Researcher: The target is 5-formyltetrahydrofolate cyclo-ligase from Burkholderiales.

Target sequence: MRKALLAARRALPDTTRAGWDAVIAQRLLDWCAQENVKELGVYWPLHGEPDLHGAYVQLAARGVALSLPVVLEKHAPLAFSDWTPGEPMVKDGMGVAVPARLRLRPAPATLLVPCLGFNEERYRLGYGGGYYDRTLEHAPRPRTLGVAYGCLKASFASGTYDIALDHVVTEGDLY

Starting minibinder: MEEEEDEEVLERLREEMPEEYEVFEKIYERGRIILAKRFLFYARRYLESGSEEAEESFKSIFRAALEILQ

Folding the sequences together gives this model.
């Protein structure tokens, strides 16, 4: 399932992506305003994930404290680094972009969670590393907004210990 | 070349920052490879530049390493 969903997402035309990213970005901005979000862990788009950088710039301008995930150990909860859009980024020895100015912190109260797939019950299908699952197991549990293109909604059974996302935003809907 | 640079960083760390070097040894002995690589990356940047930004970054990863060793 993961391989097929990844291929479908990668196959989307650039103009379709740009249009859908803009709609998702606006929905994210509206949701953050409605929910009075003050801090948000975001993601750096990889593997054809929605590119919401324009929304990040606007959230930061509104005073929302942004942070990016940092992997410190395999299959463990994510750490996060405070981050301001536009600041210098470096690749570490693992080939992952992180802020050049590293300011590690715990997971913030609200997380934007990239999804390779999601189901009707808002369970997420990720890339298999379990990083967000491990992060969501700890108290206090962050509030979650999953991010995906609508075409990646799929039918699958959740595992016994999986944690449903509080919401999922797509270009078509907010679940 | 990467291994050669790591050895040079470790030698400087051992001589100039022995407490931090001891923490690196502990995370490395425990097989914390991702953390060890990030530790050396930010240590090198600090040792090479001495900038406030690089120091803040290295202190941040050093604190994370101490916390994980608990």
């Amino acid at each position: 399932m993961r391989k097929a969903l990844l291929a479908a997402r990668r196959a989307l035309p650039d103009t379709t992506r740009a249009g859908w990213d803009a709609v998702i970005a606006q929905r994210l901005l509206d949701w953050c305003a409605q929910e009075n979000v003050k801090e948000l862990g975001v993601y750096w788009p990889l593997h054809g994930e929605p590119d919401l950088h324009g929304a990040y710039v606007q959230l930061a301008a509104r005073g929302v404290a942004l942070s990016l995930p940092v992997v410190l150990e395999k299959h463990a909860p994510l750490a996060f680094s405070d981050w301001t859009p536009g600041e210098p980024m470096v690749k570490d020895g693992m080939g992952v972009a992180v802020p050049a100015r590293l300011r590690l912190r715990p997971a913030p109260a609200t997380l934007l969670v990239p999804c390779l797939g999601f189901n009707e019950e808002r369970y997420r299908l990720g890339y298999g590393g379990g990083y967000y699952d491990r992060t969501l197991e700890h108290a206090p549990r962050p509030r979650t907004l999953g991010v995906a293109y609508g075409c990646l909604k799929a039918s699958f059974a959740s595992g016994t210990y999986d944690i449903a996302l509080d919401h999922v935003v797509t270009e078509g809907d907010l679940y | 070349m990467e291994e050669e640079e790591d050895e040079e960083v470790l030698e400087r760390l051992r001589e100039e920052m022995p407490e931090e070097y001891e923490v690196f040894e502990k995370i490395y002995e425990r097989g914390r490879i991702i953390l060890a690589k990030r530790f050396l990356f930010y240590a090198r940047r600090y040792l090479e530049s001495g900038s406030e930004e690089a120091e803040e970054s290295f202190k941040s990863i050093f604190r994370a390493a101490l916390e994980i060793l608990q």

Modeller: All structures and binding effects here are computed, and would take experiments to confirm.

Researcher: What does E56Y do to the starting binder, our reference?

Modeller: Predicted affinity decreases. Glu56, on the binder's fourth helix, forms a salt bridge with target Arg101. Tyrosine still lies against Arg101 and also reaches target Arg103, but it has no negative charge. The added contact apparently fails to repay the lost charge pairing, so Glu56 stays.

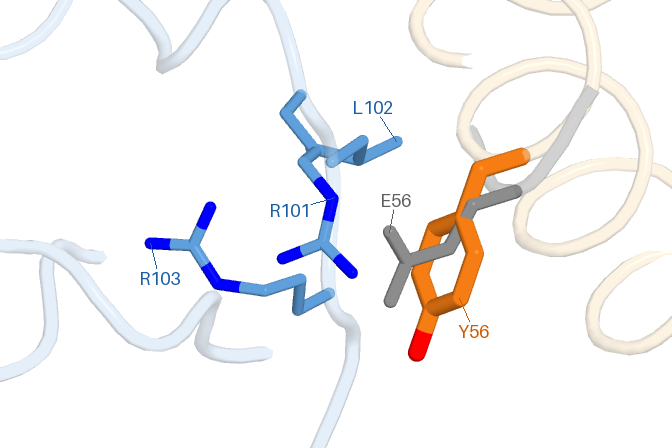
E56Y, with the old side chain in gray, the new one in orange, and target Arg101, Leu102 and Arg103 in blue. These views use one predicted model apiece and draw its polar contacts as dashes; a bond that most other predictions lack is treated as absent in the text.

Researcher: What about S57W, next door?

Modeller: That mutant is predicted to bind far worse. Binder Ser57 hydrogen-bonds to the backbone of target Ala100 and Leu102 while nestling against Leu102. With tryptophan, the binder cannot be placed reliably, so its new contacts are unknown. A serine so close to the target backbone probably leaves little room for a large ring.

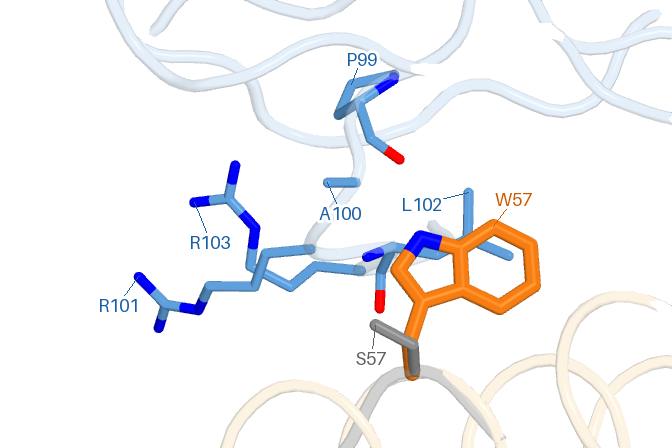
S57W laid onto the reference pose, beside target Pro99 through Arg103.

Researcher: And R45I, on the third helix?

Modeller: The modelled interface deteriorates sharply. Binder Arg45 only grazes target Val90 and Ala100, and isoleucine makes no lasting contact. Such faint contacts hardly explain so large a loss. Arginine's reach or charge may matter, or isoleucine, which branches at its beta carbon, may suit this helix less well.

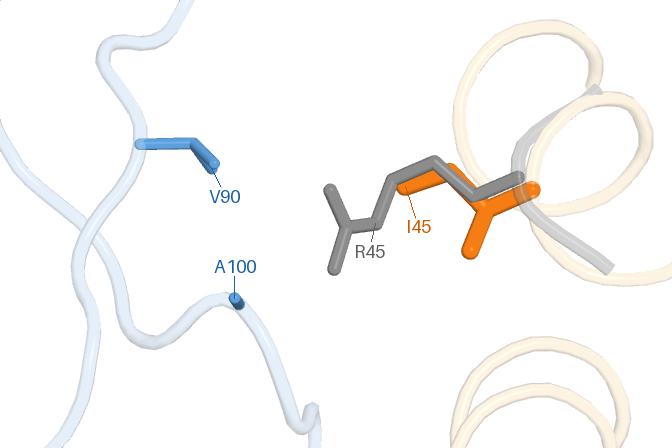
R45I, shown with target Val90 and Ala100.

Researcher: How does S57M fare?

Modeller: It is a much poorer predicted binder. As with tryptophan, no trustworthy bound arrangement emerges. Methionine is flexible, but it is still larger than serine and lacks the hydroxyl that bonds to the target backbone. Both replacements suggest a need for small size, hydrogen bonding or both.

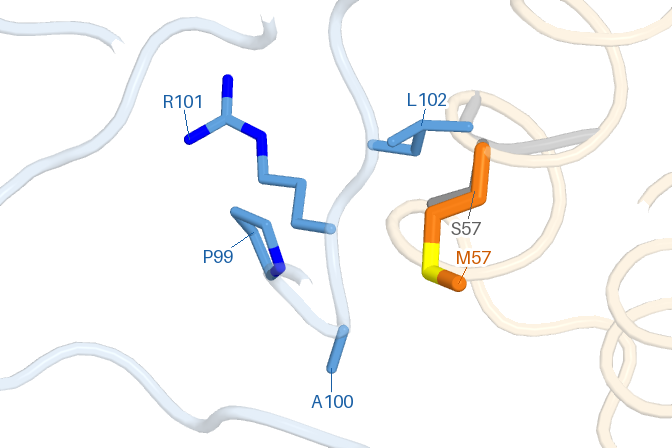
S57M superimposed on the reference pose, with target Pro99 through Leu102.

Researcher: What happens with I61V?

Modeller: The modelled interaction gets weaker. Ile61, on the binder's fourth helix, rests against target Leu102. Valine is a carbon shorter and only brushes target Leu102 and Leu104. Although binder Ser60 picks up packing against Leu104, isoleucine's extra reach seems to give the snugger hydrophobic fit. The starting design remains the reference.

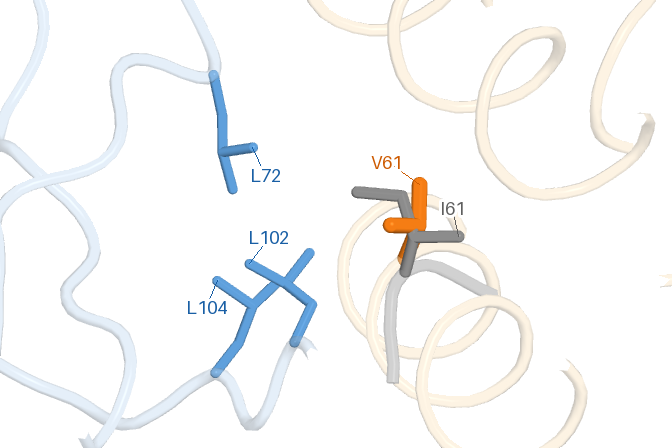
I61V, with target Leu72, Leu102 and Leu104.

Researcher: What does R38L do?

Modeller: Predicted affinity increases, and this mutant becomes the reference. Arg38, on the binder's third helix, lies against target Val70, hydrogen-bonds to the backbone of Val71 and forms a salt bridge with Asp92. Leucine gives these up and simply sits against Asp92. Elsewhere, binder Lys37 gains contact with target Met94, binder Arg45 with target Val90, and binder Glu56 with target Arg103, while binder Ile68 loses target Glu73.

The target surface here is partly hydrophobic, and burying a charge is costly even when it has a partner. Leucine may avoid that cost for the binder and let its neighbours settle closer.

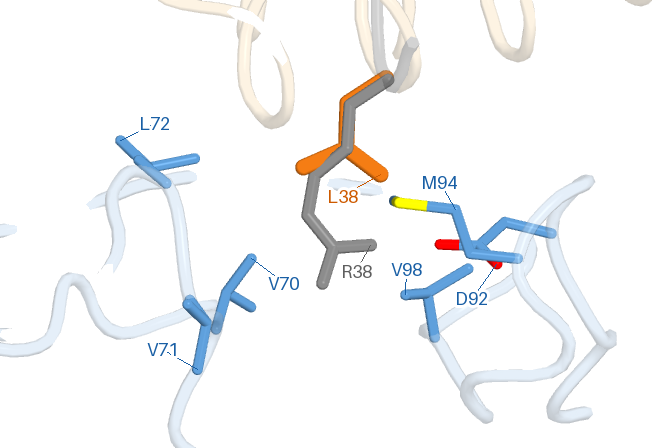
R38L amid target Val70, Val71, Leu72, Asp92, Met94 and Val98.

Researcher: With Leu38 carried forward, what is the effect of S60T?

Modeller: The mutant is predicted to bind much worse. Ser60, on the binder's fourth helix, touches target Leu102 and hydrogen-bonds to the backbone of Leu104. Threonine touches both leucines but loses that bond. Farther away, the backbone hydrogen bond between binder Leu35 and target Leu72 disappears, as do the contacts of binder Ile34 with target Glu73 and binder Lys37 with target Met94, though binder Ile68 regains Glu73. The added methyl group may misalign the hydroxyl and nudge the whole binder.

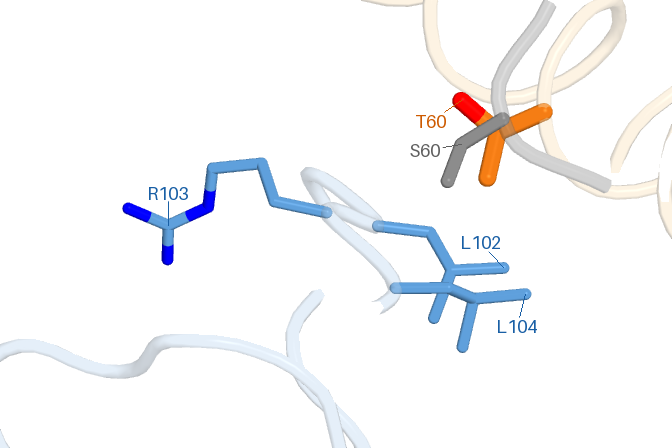
S60T beside target Leu102, Arg103 and Leu104.

Researcher: And A54H?

Modeller: Predicted affinity is essentially unchanged. Neither alanine nor histidine at this fourth-helix position keeps in touch with the target, which fits a neutral result. Binder Arg32 loses its packing against target Glu73 without evident cost. The reference keeps Ala54.

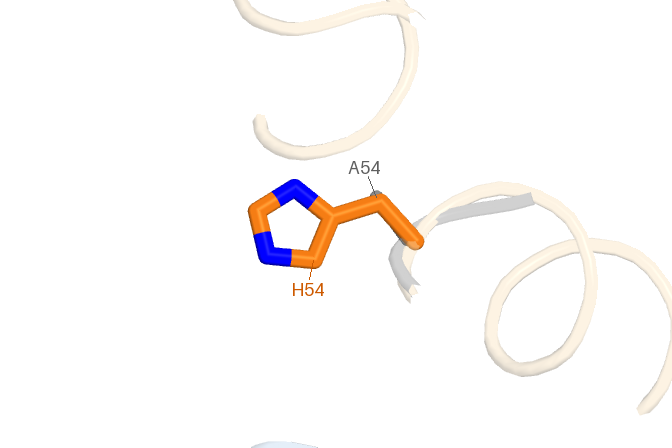
A54H, with no target residue near enough to draw.

Researcher: What comes of R45V?

Modeller: The modelled interaction gets far weaker. In this reference, binder Arg45 leans on target Val90, whereas the valine mutant has no dependable placement on the target. Like isoleucine, valine is short, uncharged and beta-branched, so any of those features could be responsible.

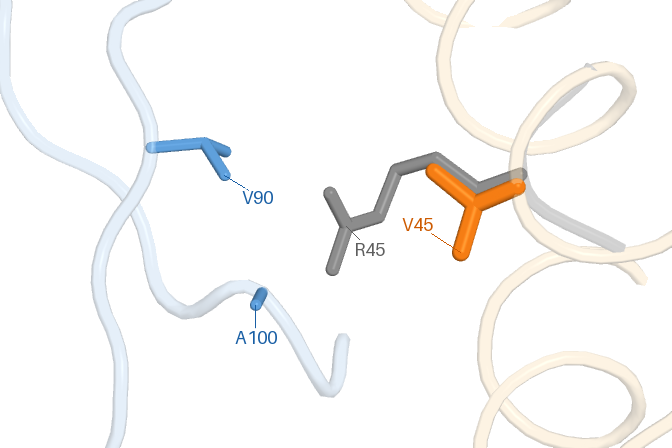
R45V, shown with target Val90 and Ala100.

Researcher: How about F58V?

Modeller: It is a poorer predicted binder. Neither residue at this fourth-helix position makes sustained contact with the target, yet the third helix's contacts change. Binder Lys37, Leu38 and Arg45 lose target Met94, Asp92 and Val90, respectively, while binder Leu35 and Tyr42 gain packing against target Leu72 and Ala100. Phenylalanine may brace the binder's helices in a way the smaller valine cannot. Phe58 stays.

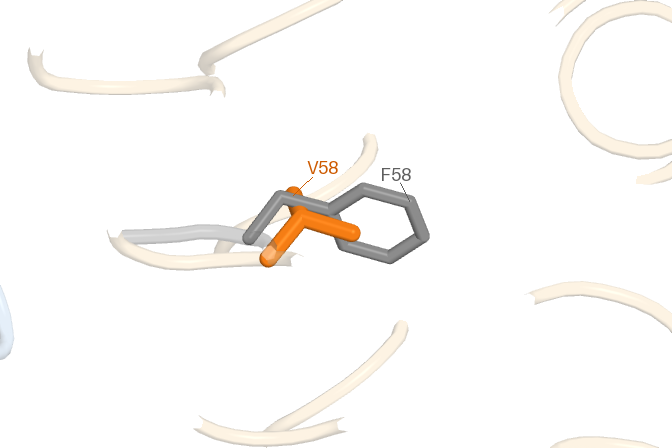
F58V, with no target residue within drawing range.

Researcher: What about K59M?

Modeller: The modelled interface improves, making this mutant the new reference. Position 59 is on the binder's fourth helix, and neither lysine nor methionine there engages the target steadily, so the contacts don't explain the gain. Methionine suits helices, and removing a positive charge might ease the approach to the target loop bearing Arg101 and Arg103, but that is conjecture.

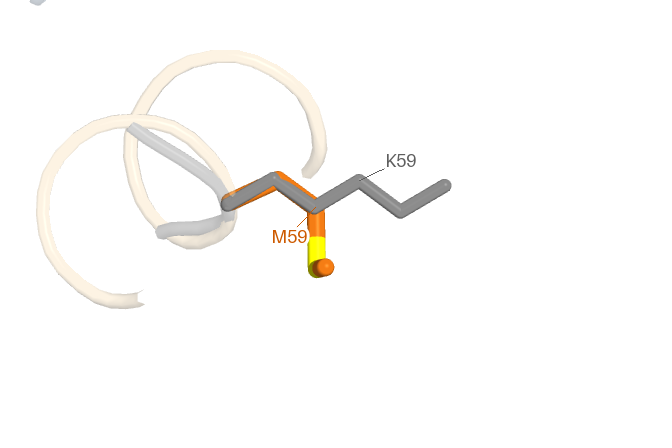
K59M, with no target residue close enough to appear.

Researcher: On the reference carrying Leu38 and Met59, what does F24Y do?

Modeller: It is predicted to bind about equally well. Position 24 lies on the binder's second helix, and neither ring has a persistent target contact. The extra hydroxyl seems tolerated but brings no clear benefit, so it is not carried forward.

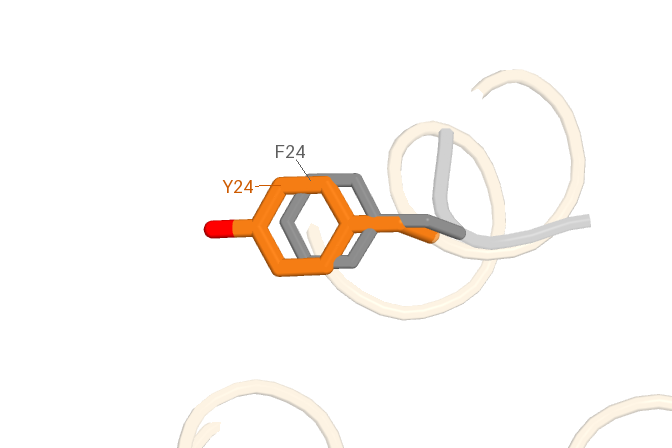
F24Y, with no target residue near enough to show.

Researcher: And A54H on this reference?

Modeller: This time predicted affinity decreases, so Ala54 stays. Both residues again lack steady contact with the target, leaving the cause unclear. The replacement is neutral alongside Lys59 and unfavorable alongside Met59, which suggests that tolerance can depend on the rest of the binder.

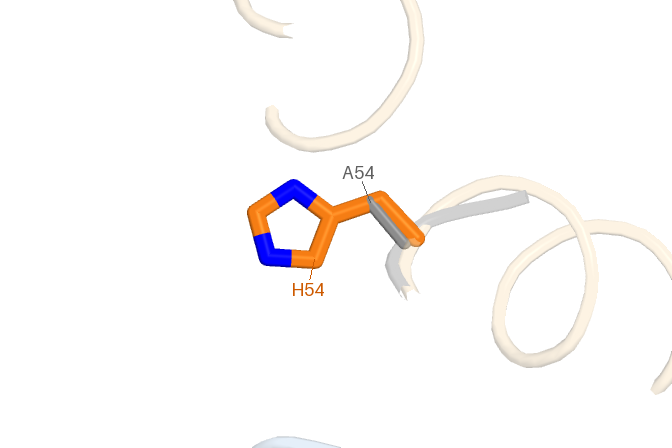
A54H, again with no target residue close enough to draw.

Researcher: How does R45V fare in this background?

Modeller: Predicted affinity decreases steeply. Binder Arg45 reaches target Val90, while valine holds no stable contact. Binder Glu56 also loses target Arg103, and binder Ser60 loses target Leu102, so the disturbance extends to the fourth helix. Taken together, the replacements at position 45 suggest that arginine helps seat the binder more than its modest contact implies.

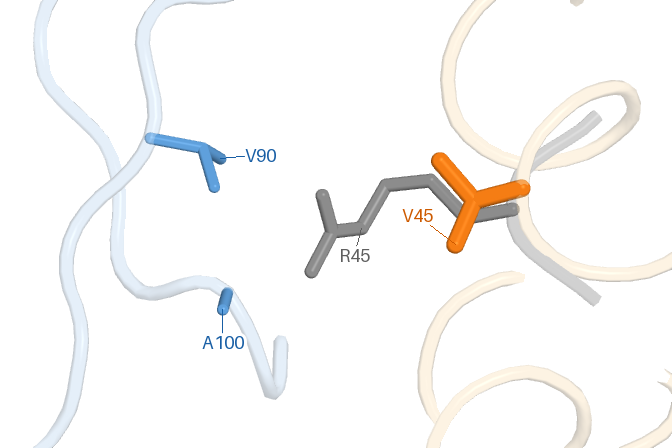
R45V near target Val90 and Ala100.

Researcher: And S60T in this background?

Modeller: The modelled interface deteriorates severely. Threonine again lies against target Leu102 and Leu104 without serine's hydrogen bond to the Leu104 backbone. Binder Leu35 again loses its backbone bond to target Leu72, and binder Ile34 its contact with target Glu73. Binder Phe41 also parts from target Lys91, although binder Arg45 gains target Ala100. The recurring losses support the idea that a methyl group here shifts distant parts of the interface.

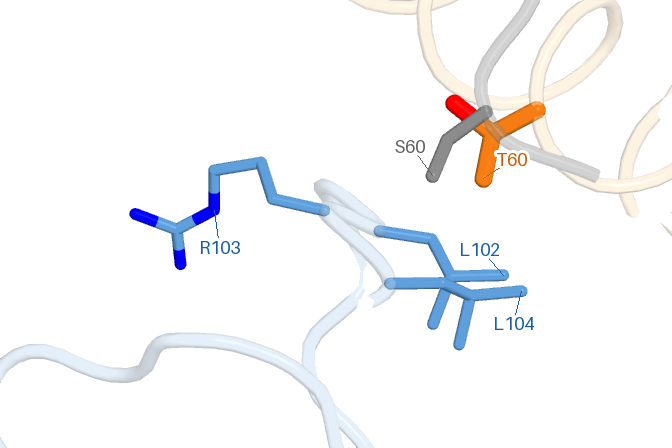
S60T with target Leu102, Arg103 and Leu104.

Researcher: Which design comes out best overall?

Modeller: The one carrying R38L and K59M. It is predicted to bind far better than the starting design, and its interface is modelled with confidence.

Final sequence: MEEEEDEEVLERLREEMPEEYEVFEKIYERGRIILAKLFLFYARRYLESGSEEAEESFMSIFRAALEILQ

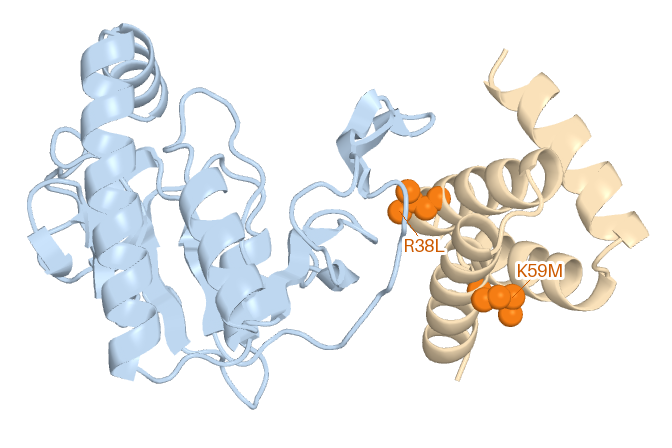
The final complex, with the target in pale blue, the binder in pale orange, and the side chains changed by R38L and K59M as orange spheres.

Researcher: So what does this target want from a binder?

Modeller: The predictions favor hydrophobic packing from the third helix, combined with hydrogen bonds to the target's exposed backbone. Binder Ile34 covers target Val71 through Lys74 and Met94, while the ring of binder Phe41 covers target Val90 through Asp92 and Val98. At binder position 38, facing target Asp92 and Met94, leucine is preferred to arginine. Binder Leu35 and Tyr42 bond to the backbone of target Leu72 and Pro99, and binder Arg32 pairs with target Glu73. Among these positions only 38 is varied, so the case for the others rests on contacts alone.

On the binder's fourth helix, the predictions favor small hydroxyl-bearing serines at 57 and 60, a negative charge at 56 opposite target Arg101, and isoleucine's reach at 61 toward target Leu102. They also favor keeping the long Arg45 on the third helix and, away from direct contact, Ala54, Phe58 and Met59.

They argue most strongly against bulk at 57, threonine at 60, and isoleucine or valine at 45. Tyrosine at 56 and valine at 58 or 61 also lower predicted affinity, though less severely.